Designing a small binder for a ribosomal-protein-alanine N-acetyltransferase

A tryptophan lies on a beta strand of this ribosomal-protein-alanine N-acetyltransferase from Chloroflexota, offering its broad ring to an approaching protein. The site around it includes two methionines, a second tryptophan and loops rich in charged and aromatic residues. Our binder, a 70-residue miniprotein, meets this surface with two helices and the loop between them. All structures and outcomes here are computed, with each effect on binding judged from a model of the complex and none measured.

The target sequence is: MALPLISPMVPDDLDAVMRLERQCFREPWSRRMYLSDLTNNELATYLVVRPGEGSVEGALPPILAYGGFWLMVDEAHIATIASHPDWRGCGLGLWLMLALLDRAMARGATVSTLEVRAGNRSARLLYEKLGYQVAGVRYRYYRDGEDGLILTTPPLDGPAMRERMTMVRAAVVEKLMRRFVIASST

The starting binder is: MTRREELERLLRTVERALGEVEASWEIAREDYGDVDERDERSMPRAHRWLFRDRRYLERIRSGVRRLLAE

A model of the two together, with the target as the first chain:
Amino acid sequence: MALPLISPMVPDDLDAVMRLERQCFREPWSRRMYLSDLTNNELATYLVVRPGEGSVEGALPPILAYGGFWLMVDEAHIATIASHPDWRGCGLGLWLMLALLDRAMARGATVSTLEVRAGNRSARLLYEKLGYQVAGVRYRYYRDGEDGLILTTPPLDGPAMRERMTMVRAAVVEKLMRRFVIASST
Amino acid sequence: MTRREELERLLRTVERALGEVEASWEIAREDYGDVDERDERSMPRAHRWLFRDRRYLERIRSGVRRLLAE
């Protein structure tokens, strides 16, 4: 088997995306929101992580992770990111974030920003690996009263950030190889 | 590219972005009902994250328009 594939989200993906959206978020986006962004929004980029070529049919869900950003002048604002609940912790989120940041930089982004629940430790650790730092706190940002953190990267095109992304990419590829390639051959 | 041409390009970019924010909020009004675009916490998650971006974009638009009028 091969590593999971990252490709643009298309409308045909939305059945699978909406199933994950309802599992991953307390306030899921609507199908219409995704469809509008996919077909009418030049600022938006959405990607999905799929099973690699040669995967056994039915062995993996059709979409392992998905996410996207809007490009706000020179800022890539991460709009959403989610991993399939049964496949968290194996590097899929980092893999997808690296691809999103690569696409954002190719489109002229110099910085990336996102919001995360203050209590979401696993997501915060993921973003910290990518160089996101707390830039602000939004009191009761989420409807259930949880605070939101605003996280922002240093300049994406700086040498420290390039080195960080290179090291993170190498580590995540190794982790994905162990999970999807080496493990499947035993 | 001249400074004026750069400012005009930035203005078009900002106006396009504000248009996309409004389009997203129109979907929110259709999908979720009573949405108060003046109250960030009343917004569904799909649109809440855009609240600060809209304010940021509006400030840029005002500044660029002022510079172009000089």

At the outset, the binder's first helix runs past the target's R32, M33, L43 and W70, the strand tryptophan. Its loop reaches the target's R138 to R143, and its second helix lies against target W29, W70, M72 and H77. Each trial mutates the working design, meaning the best binder so far.

What happens with S24D, in the binder's first helix?

Result: The predicted effect is strongly negative. Binder S24 rests against target W70, but the aspartate variant yields no reliable pose, so its contacts cannot be read. A likely cause is the cost of removing water from a charged group beside a largely nonpolar ring. The serine stays.

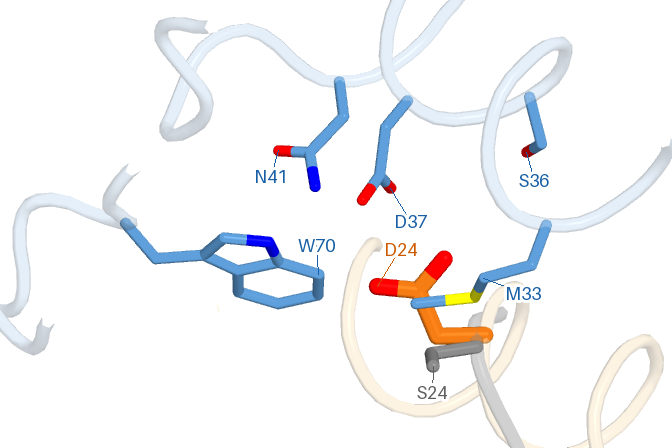
S24D laid onto the earlier design's pose near target M33, D37 and W70, with the old side chain gray, the new one orange and target residues blue. Throughout, dashed lines are the polar contacts of just the one model drawn; the text goes by what most predictions agree on, which may be fewer bonds.

What about A17I in the first helix together with M43Y in the loop?

Result: The pair is predicted to weaken binding. Binder A17 only grazes target L43, whereas isoleucine packs against L43 and M72. Binder position 43 stays at the fringe of target R143. Meanwhile, binder D53 loses its contact with target M72 and its hydrogen bond to H77. The added bulk may disturb the neighboring helix, though neither mutation can be blamed alone. Both are dropped.

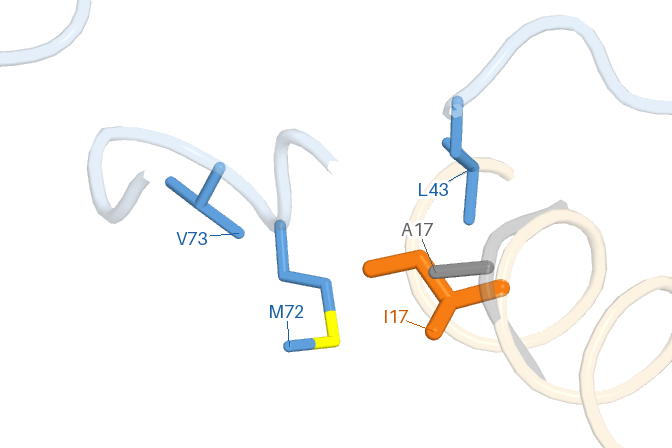
A17I beside target L43, M72 and V73.

How does S24A fare?

Result: It is predicted to stabilize the complex greatly. Binder A24 keeps the contact with target W70 and also reaches M33. Elsewhere, new hydrogen bonds join the binder's M43 backbone to target R143 and binder R52 to target T113, while one from binder R48 to the target's Y141 backbone disappears. Alanine favors helices and has no polar group to satisfy. Taken with the aspartate result, this suggests that the spot prefers a small nonpolar side chain. S24A enters the working design.

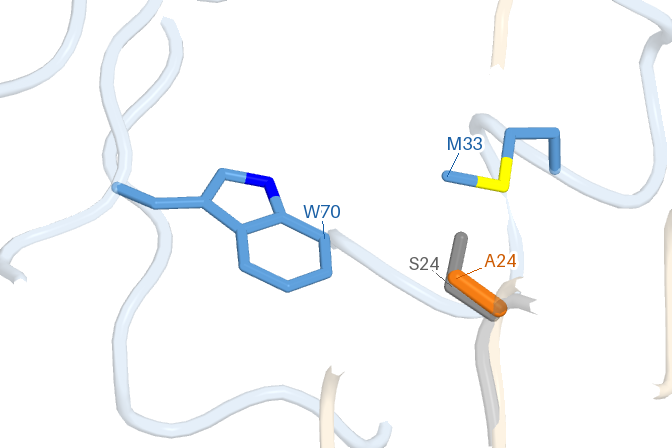
S24A with target M33 and W70.

What do M43E in the loop and R52S in the second helix do?

Result: This variant is much less likely to bind, by the model. Binder R52 forms a salt bridge with target E115, hydrogen-bonds to T113 and packs against I150, and serine is too short to do the same. Binder E43 also lacks the backbone hydrogen bond that M43 makes to target R143. Losing the long, charged arginine is a plausible cause, but the two changes are not tested separately. Neither is kept.

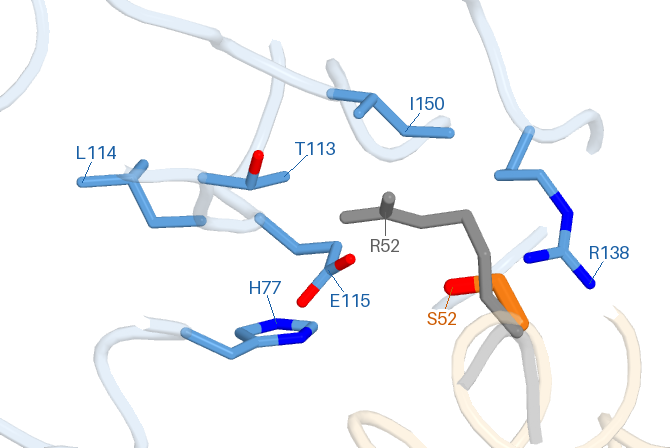
R52S among target T113, E115, R138 and I150.

Does I27V, in the first helix, change the picture?

Result: It is predicted to destabilize the complex. Binder I27 lies against target M33, and the smaller valine touches both R32 and M33. Binder A24 loses its contact with M33, while binder A46 gains one. This reshuffling offers no clear explanation for the decline. Isoleucine stays.

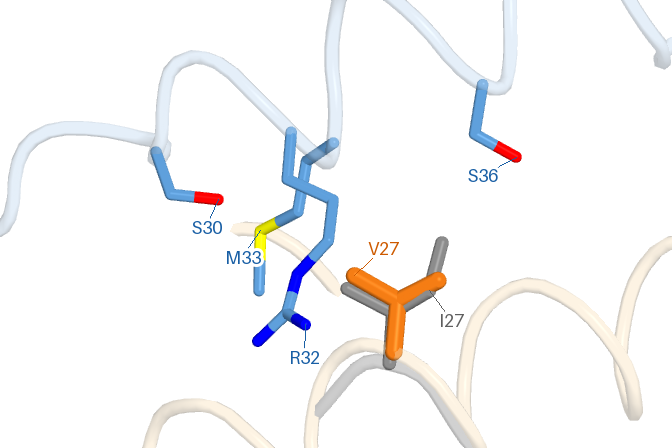
I27V near target R32 and M33.

What follows from E40P in the loop?

Result: Binding is predicted to weaken sharply. Binder E40 pairs with target R138 and packs against Y141, while proline loses the salt bridge and hardly reaches the tyrosine. Proline also restricts the backbone, so a reshaped loop may contribute: the binder's M43 backbone loses its hydrogen bond to target R143. Some new polar contacts appear elsewhere, but the mutation is discarded.

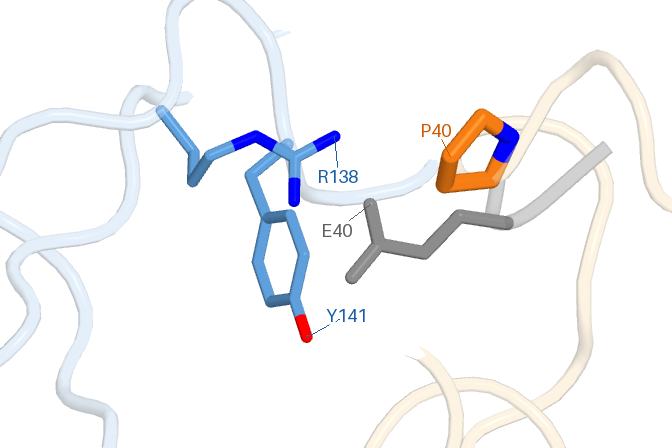
E40P beside target R138 and Y141.

How do I27D in the first helix and P44R in the loop work together?

Result: The predicted effect is large and negative. Beforehand, binder I27 packs against target M33, and binder P44 skims target E27 and R143. The variant has no dependable pose to inspect. A charge beside the methionine could be costly, as could losing the proline's hold on the loop's shape. Both mutations are left behind.

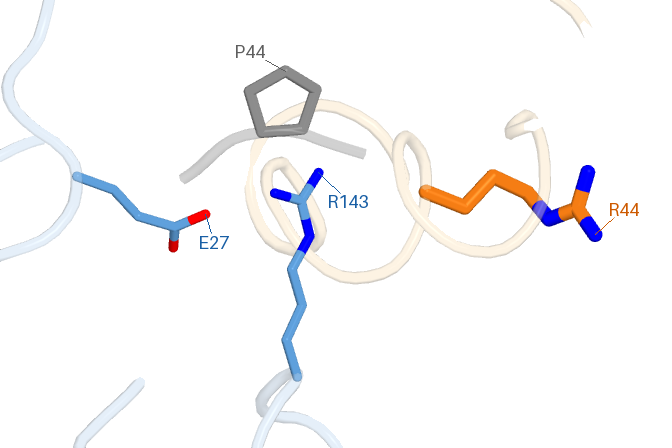
P44R laid onto the earlier design's pose, near target E27 and R143.

What does T13I do, earlier in the first helix?

Result: Predicted binding is essentially unchanged. Threonine and isoleucine both just brush target V73, so the more hydrophobic side chain probably finds little to cover. The working design keeps T13.

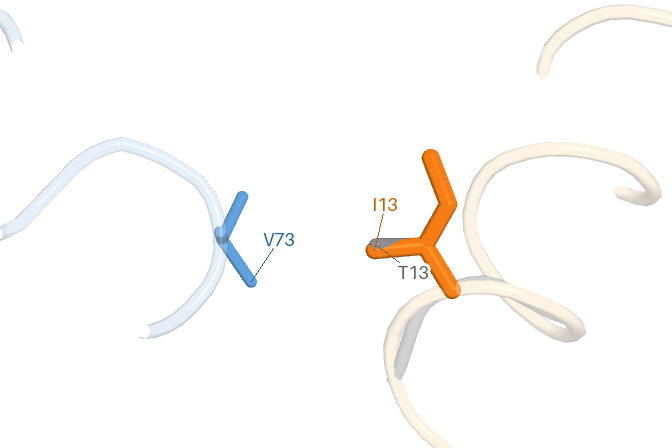
T13I next to target V73.

What about S42D in the loop with H47F in the second helix?

Result: Together they are predicted to strengthen binding. Curiously, both positions give up contacts. Binder 42 loses its backbone hydrogen bond to target R143, and binder 47 no longer packs against target M33. The gains lie elsewhere: binder V21 meets target W70, and binder R45 adds hydrogen bonds to target E27 and T80. The binder may sit better overall, even though its E20, A24 and E30 each shed some packing. Neither mutation can claim the credit alone, and both are carried forward.

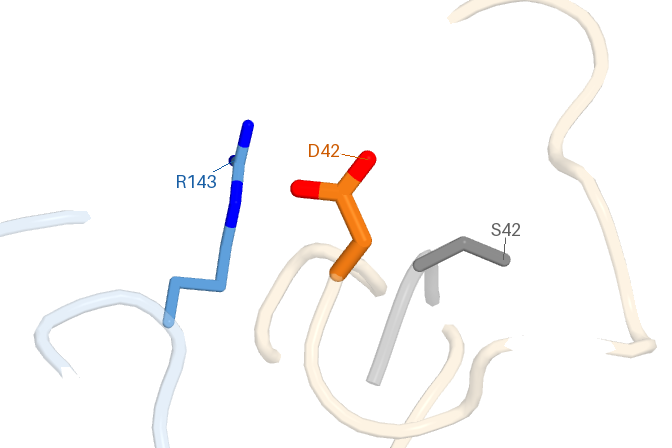
S42D near target R143.

How does I27V behave in this new background?

Result: This time the predicted effect is neutral. Both isoleucine and valine pack against target R32 and M33, although binder L10 loses touch with target V73. The cost of this mutation apparently depends on its surroundings, but valine brings no advantage in either setting. I27 remains.

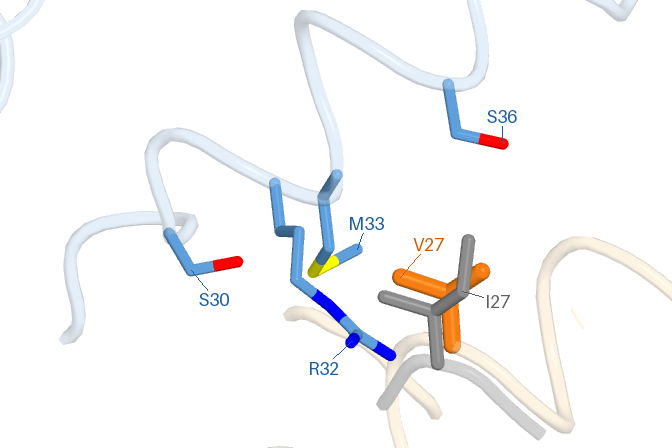
I27V in the updated working design, with target R32 and M33.

What happens when D31E lengthens an acidic side chain in the first helix?

Result: The variant is about as likely to bind, by the model. Like aspartate, glutamate hydrogen-bonds to target S30, forms a salt bridge with R32 and packs against both. The acidic group seems to matter more than its exact reach. D31 is retained.

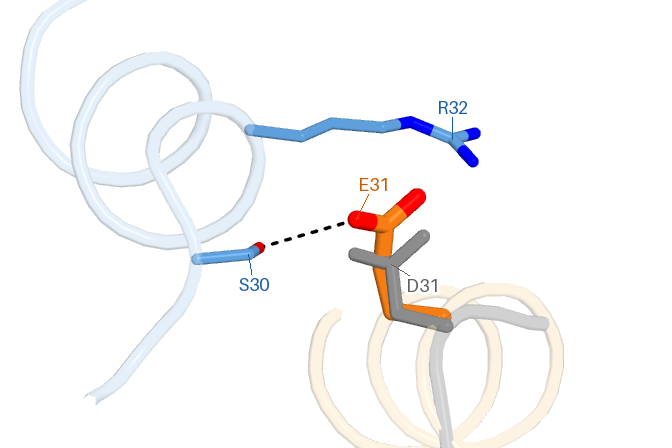
D31E with target S30 and R32.

What comes of E20Y in the first helix and D53Q in the second?

Result: The pair is predicted to stabilize the complex. Binder E20 packs against target N41 and L43, and tyrosine extends that contact to E42. Binder Q53 keeps the aspartate's packing against target M72 and H77 and its hydrogen bond to H77. Binder A46 and R52 also gain packing, against target W29 and I150 respectively. A ring covers more surface, and both mutations remove negative charge near acidic target residues, E42 and E75. Either feature could help. Both mutations join the working design.

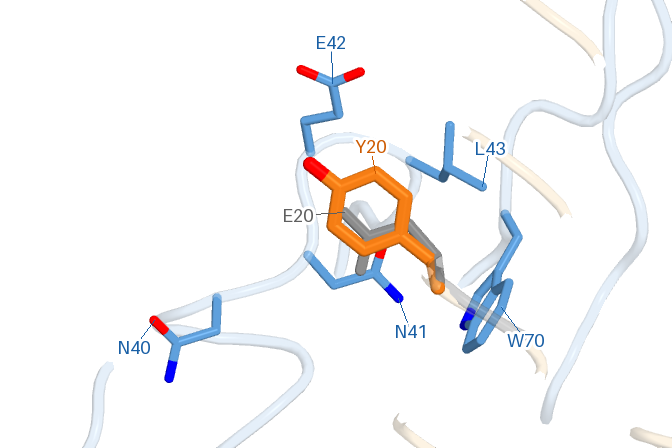
E20Y beside target N41, E42 and L43.

How about E30Y and Y32F, both in the first helix?

Result: Predicted binding hardly moves. Binder position 30 trades a salt bridge with target R32 for packing against it. Without its hydroxyl, binder position 32 loses hydrogen bonds to the backbone of target P28 and S30, but its ring still lies against W29. New packing may offset the lost polar contacts. The pair is not adopted.

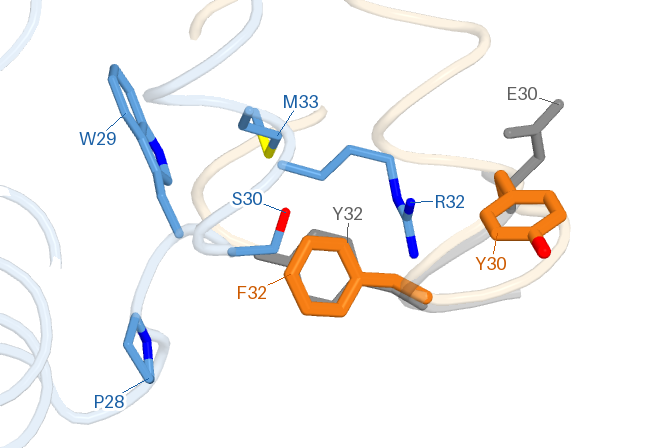
Y32F and E30Y around target P28, W29, S30, R32 and M33.

What do R41D in the loop and Y56K in the second helix bring?

Result: The predicted effect is negative. Binder R41 packs against target R140 and Y141 and hydrogen-bonds to the R140 backbone, while the shorter aspartate makes only glancing contact. Binder Y56 spreads across target M72, E75 and H77, whereas lysine offers just a salt bridge to E75. Complementary charges seem a poor exchange for this packing, though the loss cannot be assigned to one position. Both mutations are set aside.

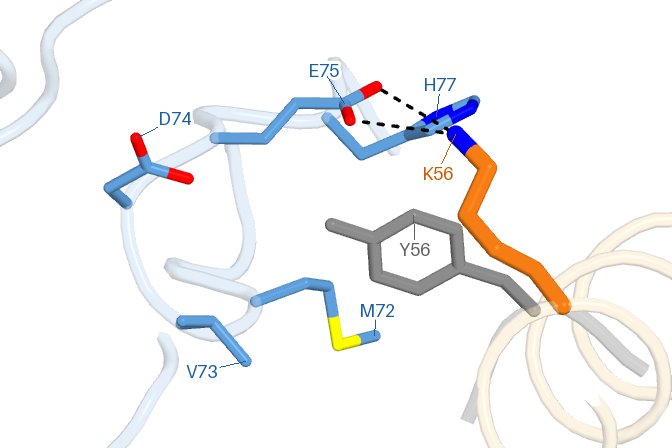
Y56K near target M72, E75 and H77.

What does I60Y do, farther along the second helix?

Result: It leaves the predicted stability about the same. Tyrosine packs against target V73, which isoleucine scarcely reaches. As with binder position 13, this edge of the site seems to offer little reward. I60 stays.

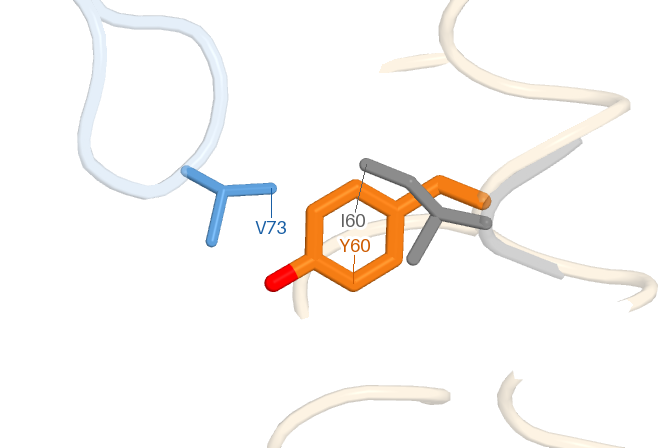
I60Y next to target V73.

What if Y20F and Y56F remove a hydroxyl from each helix?

Result: No appreciable change in binding is predicted. Binder F20 still packs against target N41, E42 and L43, and binder F56 against target M72, E75 and H77. This suggests that the rings do the work at both positions. The working design keeps its tyrosines.

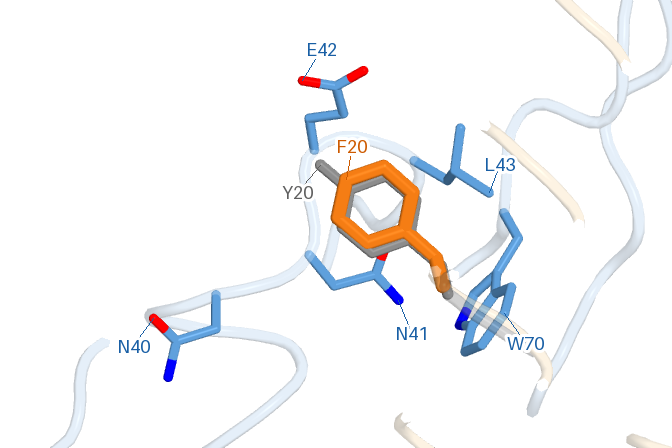
Y20F beside target N41, E42 and L43.

And how does W49F, in the second helix, fare?

Result: The predicted effect is negligible. Binder W49 packs against target W70, H77, I78 and A79 and hydrogen-bonds to the I78 backbone. Phenylalanine loses the I78 contacts, keeps the others and adds target W29, while binder R48 gains a salt bridge with target E27. The pocket appears to accept either aromatic side chain. W49 is retained.

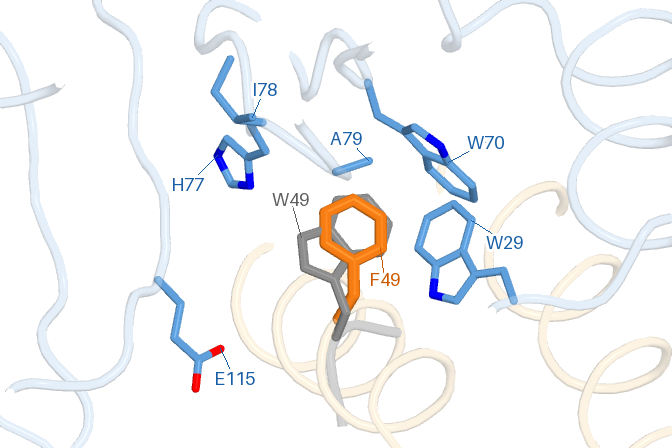
W49F among target W29, W70, H77, I78 and A79.

The best design overall carries E20Y, S24A, S42D, H47F and D53Q. It is predicted to bind much more strongly than the starting binder, and its interface is modelled with confidence.

Its sequence is: MTRREELERLLRTVERALGYVEAAWEIAREDYGDVDERDERDMPRAFRWLFRQRRYLERIRSGVRRLLAE

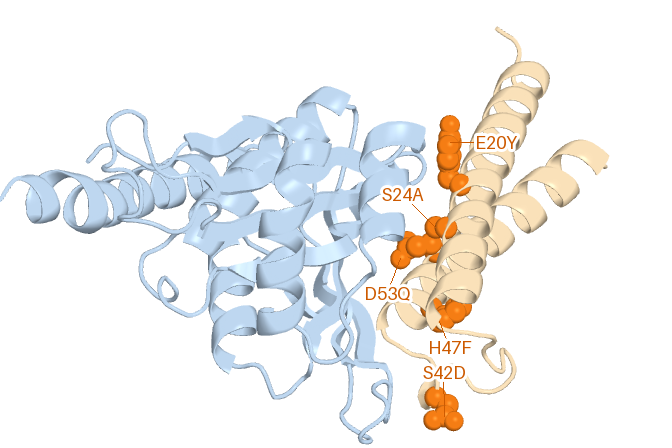
The final complex, with the target pale blue, the binder pale orange and the side chains that differ from the start as orange spheres.

So what does this target want? The predictions favor nonpolar packing around its W70, supplied by binder V21, L50, an aromatic at 49 and, in the clearest single lesson, a small alanine at 24. They favor isoleucine at binder 27 against target M33. Rings at binder 20 and 56 cover the target's N41 to L43 and its M72, E75 and H77, with tyrosine and phenylalanine serving equally well. D42, F47 and Q53 belong in the binder too, although each is supported only as part of a pair.

Around this core, the modelled interface uses an acid at binder 31 for target S30 and R32, and long arginines at binder 41, 45 and 52 for the target's R140 backbone, E21 and E115. The predictions argue against aspartate at binder 24 and proline at 40. More tentatively, since the evidence comes from paired mutations, they argue against charge at 27, shortening R41 or R52, and giving up the ring at 56. Extra hydrophobic bulk toward target V73 brings no predicted gain.